The binder covers a mostly helical surface of a bacterial HPt domain-containing protein, where two short loops and a patch of hydrophobic side chains lie among several glutamates.

Target sequence: MTIKECYEAMGADYQNVLNRFPNEAFIKKFVLKFLDDNSYANLKEAIAAGNVEEAFRAAHTLKGVCLNLGFDNLYKASSAITEIFRAGELAGAEEAFEEVEKQYNITVNAIKAM

The binder is an antibody Fv, with this starting sequence: VH: QVQLQESGPGLVKPSETLSLTCTVSGFSMDRYSIHWVRQAPGKGLEWLGVIVDTGNAKYNTPFTSRLTISVDTSKNQFSLKLSSVTAADTAVYYCARAYFIPLDHWGQGTLVTVSS VL: EIVLTQSPDFQSVTPKEKVTITCRASQSIGKQLHWYQQKPDQSPKLLIKHVSTLESGIPSRFSGSGSGTDFTLTINSLEAEDAATYYCQQNQKQPFTFGQGTKLEIK

Folding the sequences together gives this model.
């Protein structure tokens, strides 16, 4: 699967990403490096442990990585849960995490299929 | 049905290692953490630490050198080991689960007495 | 470490009275404050989560309020079965901590 097909499979706009980076080889290098990113695992563990401060920090980091790589759907999901943790009310946090998990799995599976 | 059950020896000699098991059922281990909390006779609740199903554990500061919390997911078991015990470690020991909401289900607790 | 200070430590109460227990945090914890009830020789029981949300099966005479550093548990019309020790707890930041407890006894 090509890098273009990878972005399409995750529901992202490859042309926007291509306009921001020097070339396809550069994009592919950093996309593959996302498989080593710990932000999602850290978020999941903080949520399980009930550590709200750590959950916010992990969600915010994941949001930033996704913005930089143009992972639009995972960015939207991680941004939504970041704002819930920032507000401190936690209403909707469980549903928002289910969406983060769904988009993370879609994103990672697309990357692994390259 | 959610269940947590602590087990282990009720009597431990000073300077030895206290060893407890928490057996769990009725919930997904990858969604919940297990916390250990103790209560000395006539005293309040003291948080000891937390573990998730991956084996990543965090400990309350006074216990970082003596406490080990571990998990065996194949047996639905969490374990606590507290080394170099003294009479001050005499307490009822609880395991409890959390997910976004602290400690919504607790085991019945097990009394551990540290005595010669 | 976030210290939770409860007040009072002990209160002798009459049935049908309104009872108020306070919990003060040493730094802001938002709404990450929970209340537990422990009856003699029993495990603690989650009573109220996130300041004000009653756990399933908890009677409506229990309520909670507050935010930031100052929190209150209220029992609107005390019943004899409410004689217990009450603990607040925070999960905003590790290490997680409990208040020292408030013991309610029936006169």
């Amino acid at each position: 699967m090509t890098i273009k097909e990878c972005y399409e499979a995750m529901g992202a706009d490859y042309q926007n990403v291509l306009n921001r980076f020097p070339n396809e080889a550069f994009i592919k290098k950093f996309v593959l490096k996302f498989l080593d990113d710990n932000s999602y695992a850290n978020l999941k563990e903080a949520i399980a442990a009930g550590n709200v401060e750590e959950a916010f920090r992990a969600a915010h980091t994941l949001k930033g990585v996704c913005l930089n790589l143009g992972f639009d759907n995972l960015y939207k999901a991680s941004s939504a849960i970041t704002e819930i943790f920032r507000a401190g009310e936690l209403a909707g946090a469980e549903e928002a995490f289910e969406e983060v998990e769904k988009q993370y799995n879609i994103t990672v599976n697309a990357i692994k299929a390259m | 049905q959610v269940q947590l059950q602590e087990s282990g020896p009720g009597l431990v000699k000073p300077s030895e290692t206290l060893s407890l098991t928490c057996t769990v059922s009725g919930f997904s281990m990858d969604r919940y953490s297990i916390h250990w909390v103790r209560q000395a006779p006539g005293k309040g609740l003291e948080w000891l630490g937390v573990i998730v199903d991956t084996g990543n554990a965090k400990y309350n500061t006074p216990f970082t050198s003596r406490l080990t919390i571990s998990v065996d997911t194949s047996k639905n078991q969490f374990s606590l080991k507290l080394s170099s015990v003294t009479a001050a470690d005499t307490a009822v020991y609880y395991c409890a689960r959390a997910y976004f909401i602290p400690l919504d289900h607790w085991g019945q607790g097990t009394l551990v007495t540290v005595s010669s | 470490e976030i210290v939770l200070t409860q007040s009072p430590d002990f209160q002798s109460v009459t049935p049908k009275e309104k009872v108020t227990i306070t919990c003060r945090a040493s730094q802001s914890i938002g709404k990450q404050l929970h209340w537990y009830q422990q009856k003699p020789d029993q495990s603690p029981k989650l009573l109220i989560k996130h300041v004000s949300t009653l756990e399933s099966g908890i009677p409506s005479r229990f309520s909670g309020s507050g935010s930031g550093t100052d929190f209150t548990l209220t029992i609107n019309s005390l019943e004899a079965e409410d004689a217990a020790t009450y603990y607040c707890q925070q999960n905003q930041k590790q290490p997680f901590t409990f208040g020292q407890g408030t013991k309610l006894e029936i006169k």

All structures and binding changes here come from computational prediction, and none is measured. Residues are numbered sequentially along each chain, not by an antibody scheme. Binder residues are marked heavy or light, and all others belong to the target. Each mutant is made from, and compared with, the parent, meaning the best design so far.

## Light K31Y

Problem: What does light K31Y, in CDR-L1, do to binding?

Solution: It is predicted to be deleterious, and the parent stays. The lysine lies against target E89 and forms a salt bridge with it. Tyrosine lacks that positive charge, a plausible cause of the loss, although its own placement is uncertain.

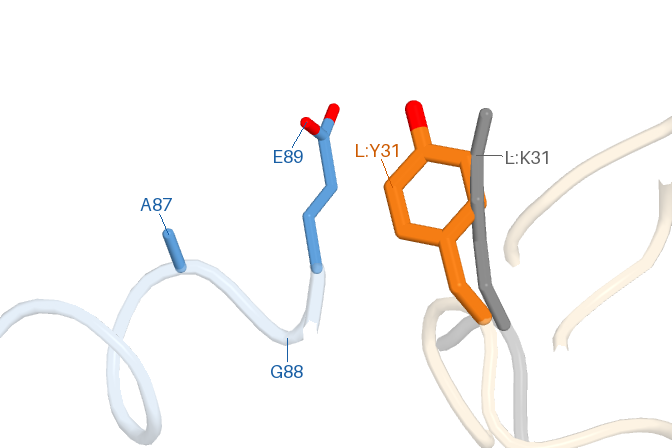
Light K31Y beside target A87, G88 and E89, with the old side chain gray, the new one orange and the target residues blue. Only one of the repeated predictions is pictured each time, with dashes for its possible hydrogen bonds; a bond that most other predictions lack is treated as absent in the text.

## Heavy D30G and Y32D

Problem: How do heavy D30G and Y32D fare together in CDR-H1?

Solution: The mutant outperforms the parent in silico and replaces it. Before and after, heavy position 30 only grazes target K44, and heavy position 32 only grazes A48. The changes lie elsewhere: heavy V52 gains contact with target A49, while heavy Y99 gains a hydrogen bond to E94 and loses its packing against I47. The effect may be indirect, and this mutant alone cannot assign it to either edit.

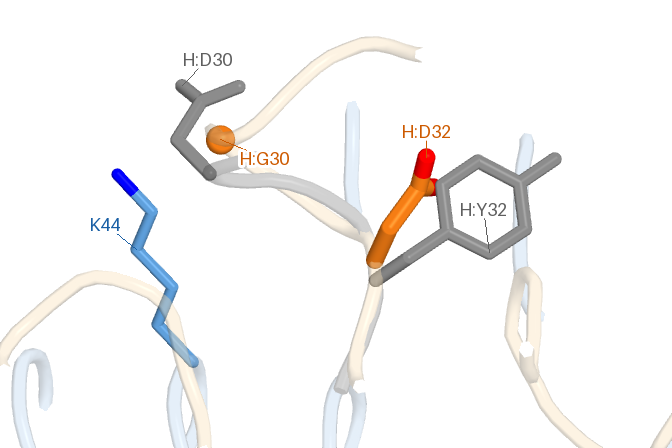
Heavy D30G and Y32D, shown with target K44.

## Heavy G30D

Problem: What if heavy G30D restores the aspartate while heavy D32 stays?

Solution: Predicted binding is greatly impaired, so glycine is kept. The glycine hardly meets target K44, and the mutant cannot be placed reliably. Glycine thus matters at least alongside heavy D32, perhaps because it lets the loop bend or avoids having two negative charges close together.

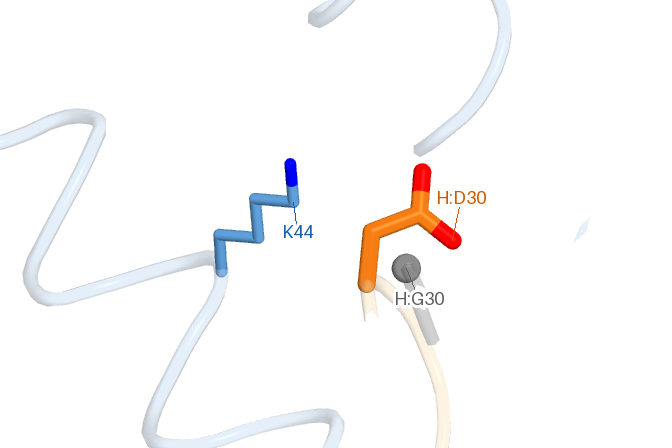
Heavy G30D, shown with target K44.

## Heavy N56L and F100Y

Problem: What follows from pairing heavy N56L in CDR-H2 with heavy F100Y in CDR-H3?

Solution: The pair underperforms badly in silico and is dropped. In the parent, heavy N56 hydrogen-bonds to target E45, and heavy F100 rests against I47, A93 and E94. Leucine cannot make that side-chain bond, and tyrosine brings a hydroxyl to a largely nonpolar contact. Either could be responsible, and there is no dependable pose to help tell them apart.

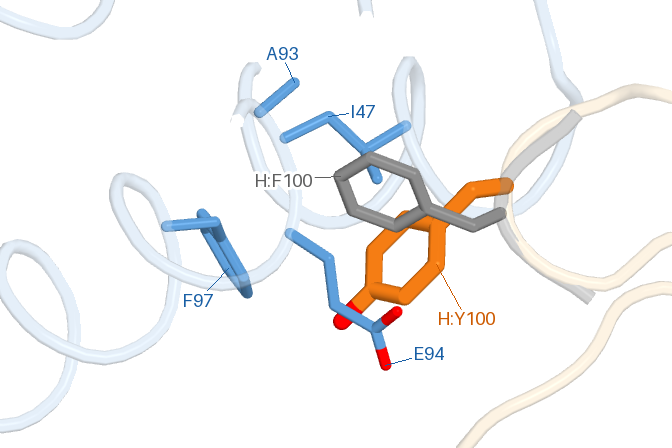
Heavy F100Y, laid onto the parent's pose, with target I47, A93, E94 and F97.

## Heavy V52Y

Problem: How does the interface respond to heavy V52Y in CDR-H2?

Solution: The edit is predicted to be strongly deleterious, and valine stays. That compact side chain fits against target E45, A48 and A49. A tyrosine ring is probably too large to sit so close to the helix, though the mutant's own contacts are unresolved.

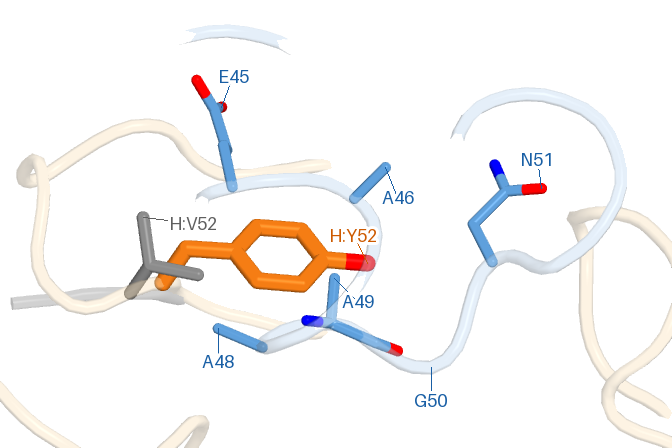
Heavy V52Y, overlaid on the parent's pose, with target residues including E45, A48 and A49.

## Heavy I101G

Problem: What happens when heavy I101G removes a CDR-H3 side chain?

Solution: Binding is predicted to improve, and this mutant becomes the parent. Isoleucine packs against target L90, whereas glycine merely brushes G50. Meanwhile heavy Y99 regains contact with target I47, and backbone hydrogen bonds form between heavy F100 and I47 and between light K31 and G88. Heavy V52 loses its contact with A49, and heavy Y99 its bond to E94. Less bulk may let the neighboring backbone settle against the target.

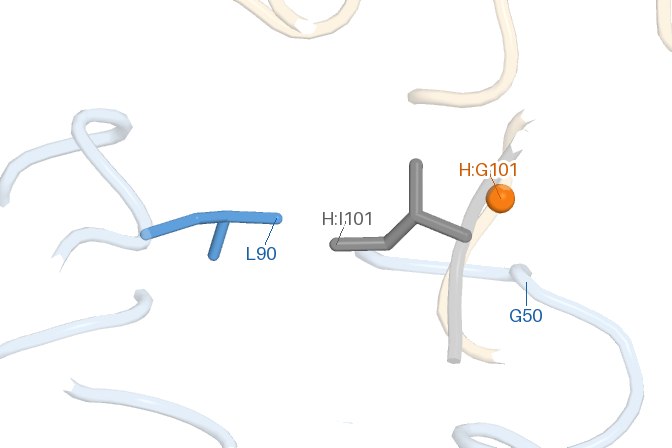
Heavy I101G with target G50 and L90.

## Light N91Y

Problem: What is the effect of light N91Y in CDR-L3?

Solution: This mutant underperforms the parent by a wide margin in silico and is set aside. Light N91 hydrogen-bonds to the backbone of target G50, and its own backbone pairs with that of target V52. Tyrosine yields no trustworthy pose, and its ring likely cannot reproduce the short polar link to G50.

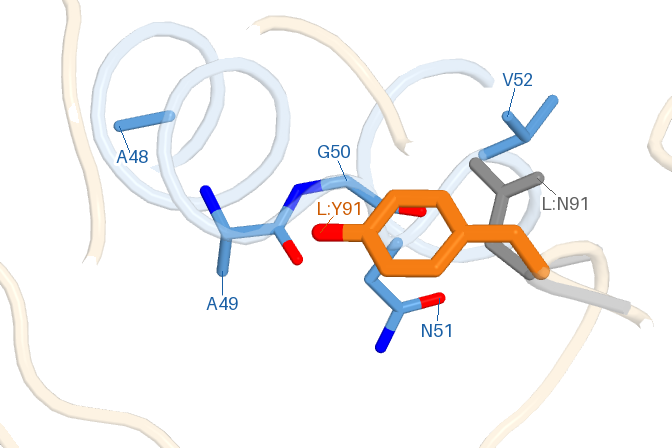
Light N91Y, laid onto the parent's pose, with target A48 through V52.

## Light N91V

Problem: How does a much smaller residue, introduced by light N91V, do there?

Solution: It too is predicted to impair binding severely, leaving the parent unchanged. Its placement is uncertain, but valine is close to asparagine in size, so bulk alone seems an unlikely explanation. It has no side-chain group that could bond to target G50.

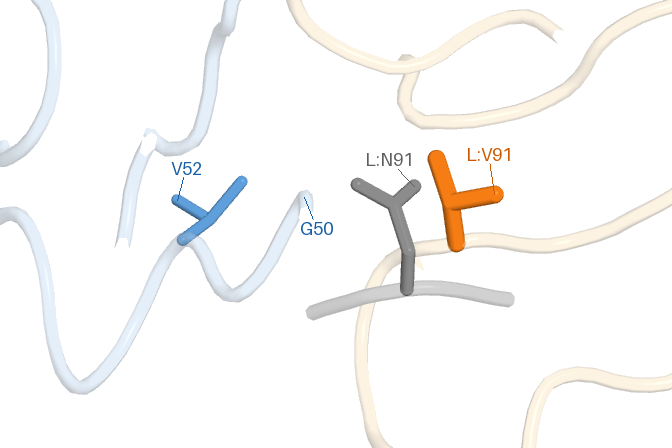
Light N91V with target G50 and V52.

## Light N91I

Problem: What about light N91I, which offers more hydrophobic surface than valine?

Solution: The prediction is again strongly deleterious, and asparagine remains. Isoleucine gives no reliable pose either. All three replacements remove the amide, which suggests that its hydrogen bond to the target G50 backbone is what this position needs.

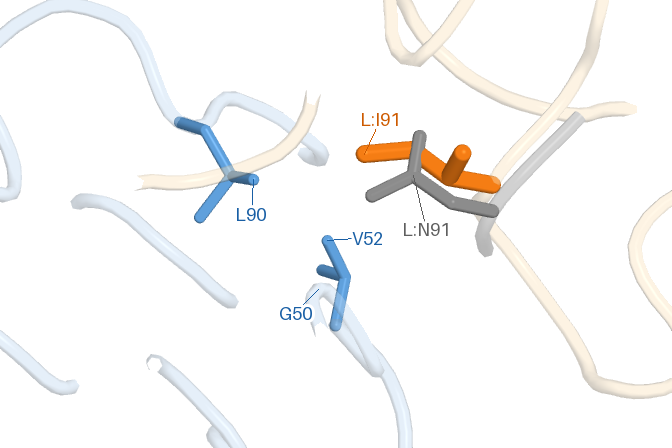
Light N91I with target G50, V52 and L90.

## Light G30Y

Problem: What comes of adding a ring to CDR-L1 through light G30Y?

Solution: The edit is predicted to be beneficial and is carried forward. Glycine scarcely reaches target G88, while tyrosine lies against it, and heavy V52 also recovers its contact with A49. Since G88 has no side chain, its exposed backbone plausibly offers the ring a surface to rest on.

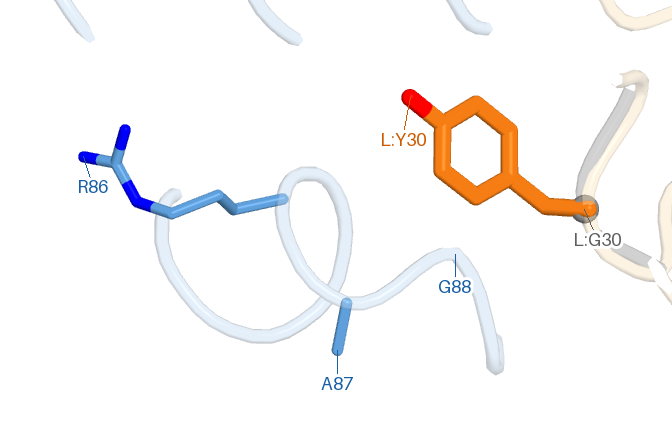
Light G30Y with target R86, A87 and G88.

## Heavy G101I

Problem: With light Y30 in place, how does the reversal heavy G101I fare?

Solution: In silico it underperforms sharply, so glycine stays. Glycine has only a glancing contact with target G50, and the restored isoleucine finds no lasting partner on the target. This supports the idea that the position serves best by leaving room or flexibility in CDR-H3.

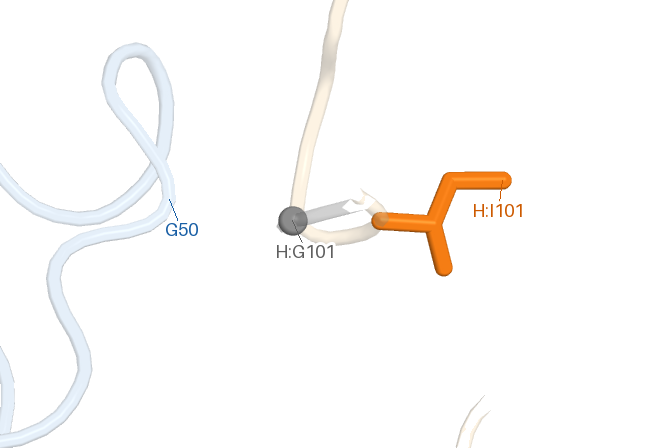
Heavy G101I with target G50.

## Heavy T54H

Problem: What does heavy T54H change in CDR-H2?

Solution: It is predicted to be about neutral, and the parent is retained. Threonine only skims target E45, whereas histidine packs against it and forms a hydrogen bond. An added bond need not bring a net gain, possibly because both partners give up bonds to water to make it.

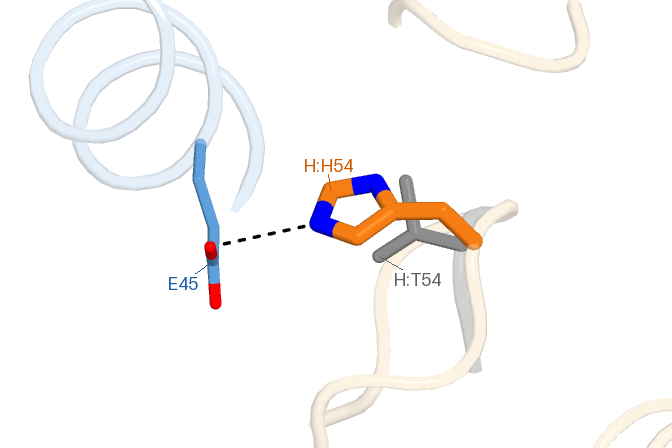
Heavy T54H with target E45.

## Light H50I

Problem: How does light H50I in CDR-L2 compare with the parent?

Solution: It is predicted to impair binding and is not kept. Isoleucine packs against target L90, which histidine hardly reaches, but light Q32 loses its own contact with L90. The new side chain may be displacing a more useful neighbor.

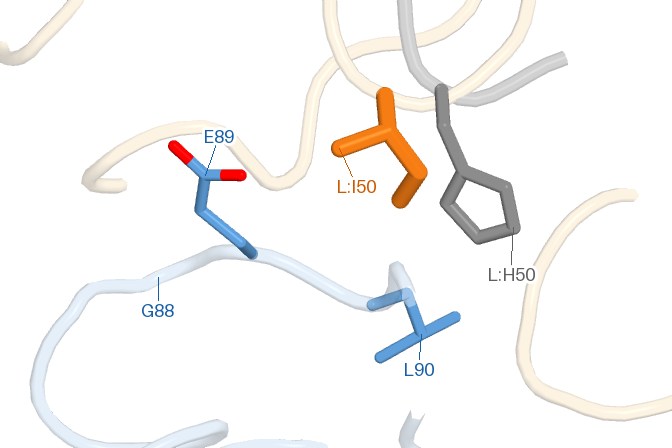
Light H50I with target G88, E89 and L90.

## Heavy A57S and light Q92Y

Problem: What results from combining heavy A57S in CDR-H2 with light Q92Y in CDR-L3?

Solution: The mutant greatly underperforms in silico, and neither edit is kept. Heavy position 57 makes no consistent target contact in either form. Light Y92 keeps the glutamine's packing against target V52 and backbone bond to E53, and adds a backbone bond to the former and packing against the latter. These contacts do not explain the loss, and neither edit can be singled out.

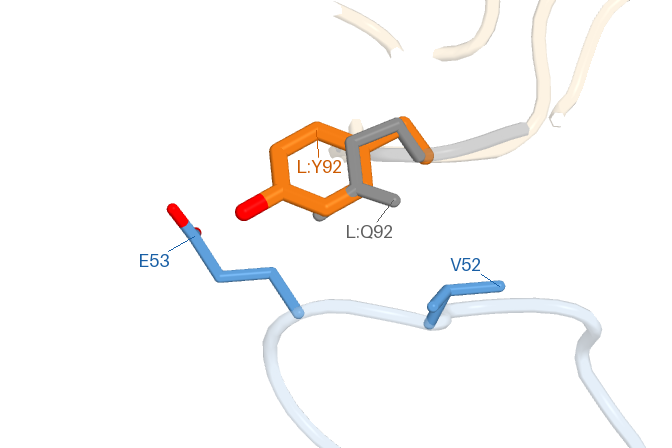
Light Q92Y with target V52 and E53.

## Heavy N56S and G101A

Problem: How do heavy N56S in CDR-H2 and heavy G101A in CDR-H3 behave together?

Solution: They are predicted to be deleterious, and the parent stands. Serine keeps the hydrogen bond to target E45 but loses the asparagine's packing there. Alanine, like glycine, just brushes target G50. The cost could come from the lost packing, the added methyl group or both.

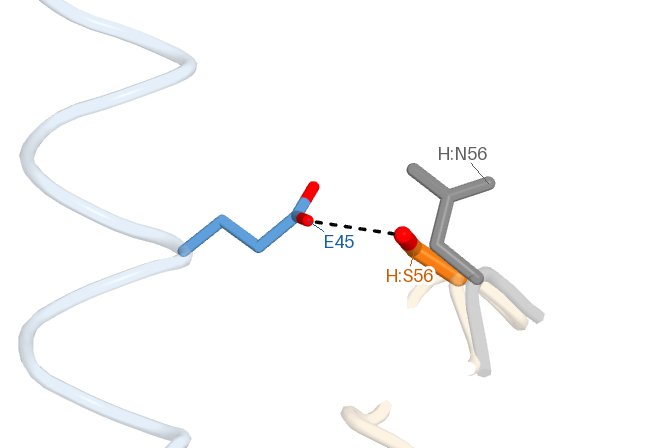
Heavy N56S with target E45.

## The overall best design

The best design carries heavy D30G, Y32D and I101G together with light G30Y. It far outperforms the starting design in silico, and its interface is predicted with moderate confidence.

Final sequence: VH: QVQLQESGPGLVKPSETLSLTCTVSGFSMGRDSIHWVRQAPGKGLEWLGVIVDTGNAKYNTPFTSRLTISVDTSKNQFSLKLSSVTAADTAVYYCARAYFGPLDHWGQGTLVTVSS VL: EIVLTQSPDFQSVTPKEKVTITCRASQSIYKQLHWYQQKPDQSPKLLIKHVSTLESGIPSRFSGSGSGTDFTLTINSLEAEDAATYYCQQNQKQPFTFGQGTKLEIK

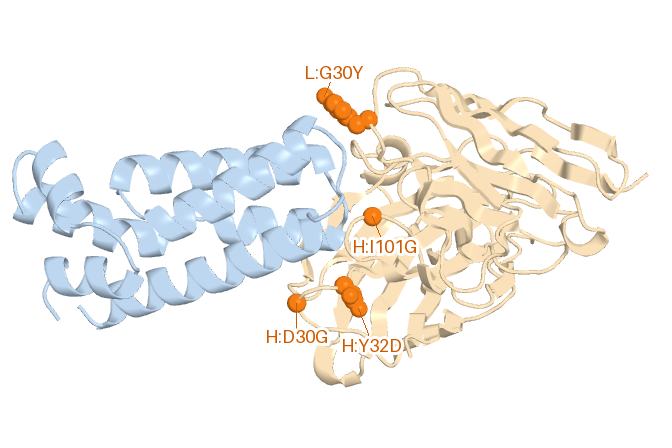
The whole final complex, with the target pale blue, the binder pale orange and the side chains that differ from the start as orange spheres.

## What this target wants

The predictions favor an aromatic center, with heavy Y99 and F100 together covering target I47, A48, F85, A93 and E94, and light F96 over A49 through N51. Beside it they favor a small amide at light 91 for the G50 backbone and a compact hydrophobic residue at heavy 52. Around the rim, polar and positive side chains meet the target's glutamates: heavy N56 at E45, heavy R31 at E101, light K31 at E89 and light K93 at E53. Tyrosine suits light 30, while glycine is preferred at heavy 101 and, alongside heavy D32, at heavy 30.

The predictions disfavor bulk at heavy 52 or 101, aromatic or aliphatic replacements at light 91, aspartates at both heavy 30 and 32, and tyrosine in place of light K31. They also give no reward for extra contact in itself, as heavy T54H and light H50I show.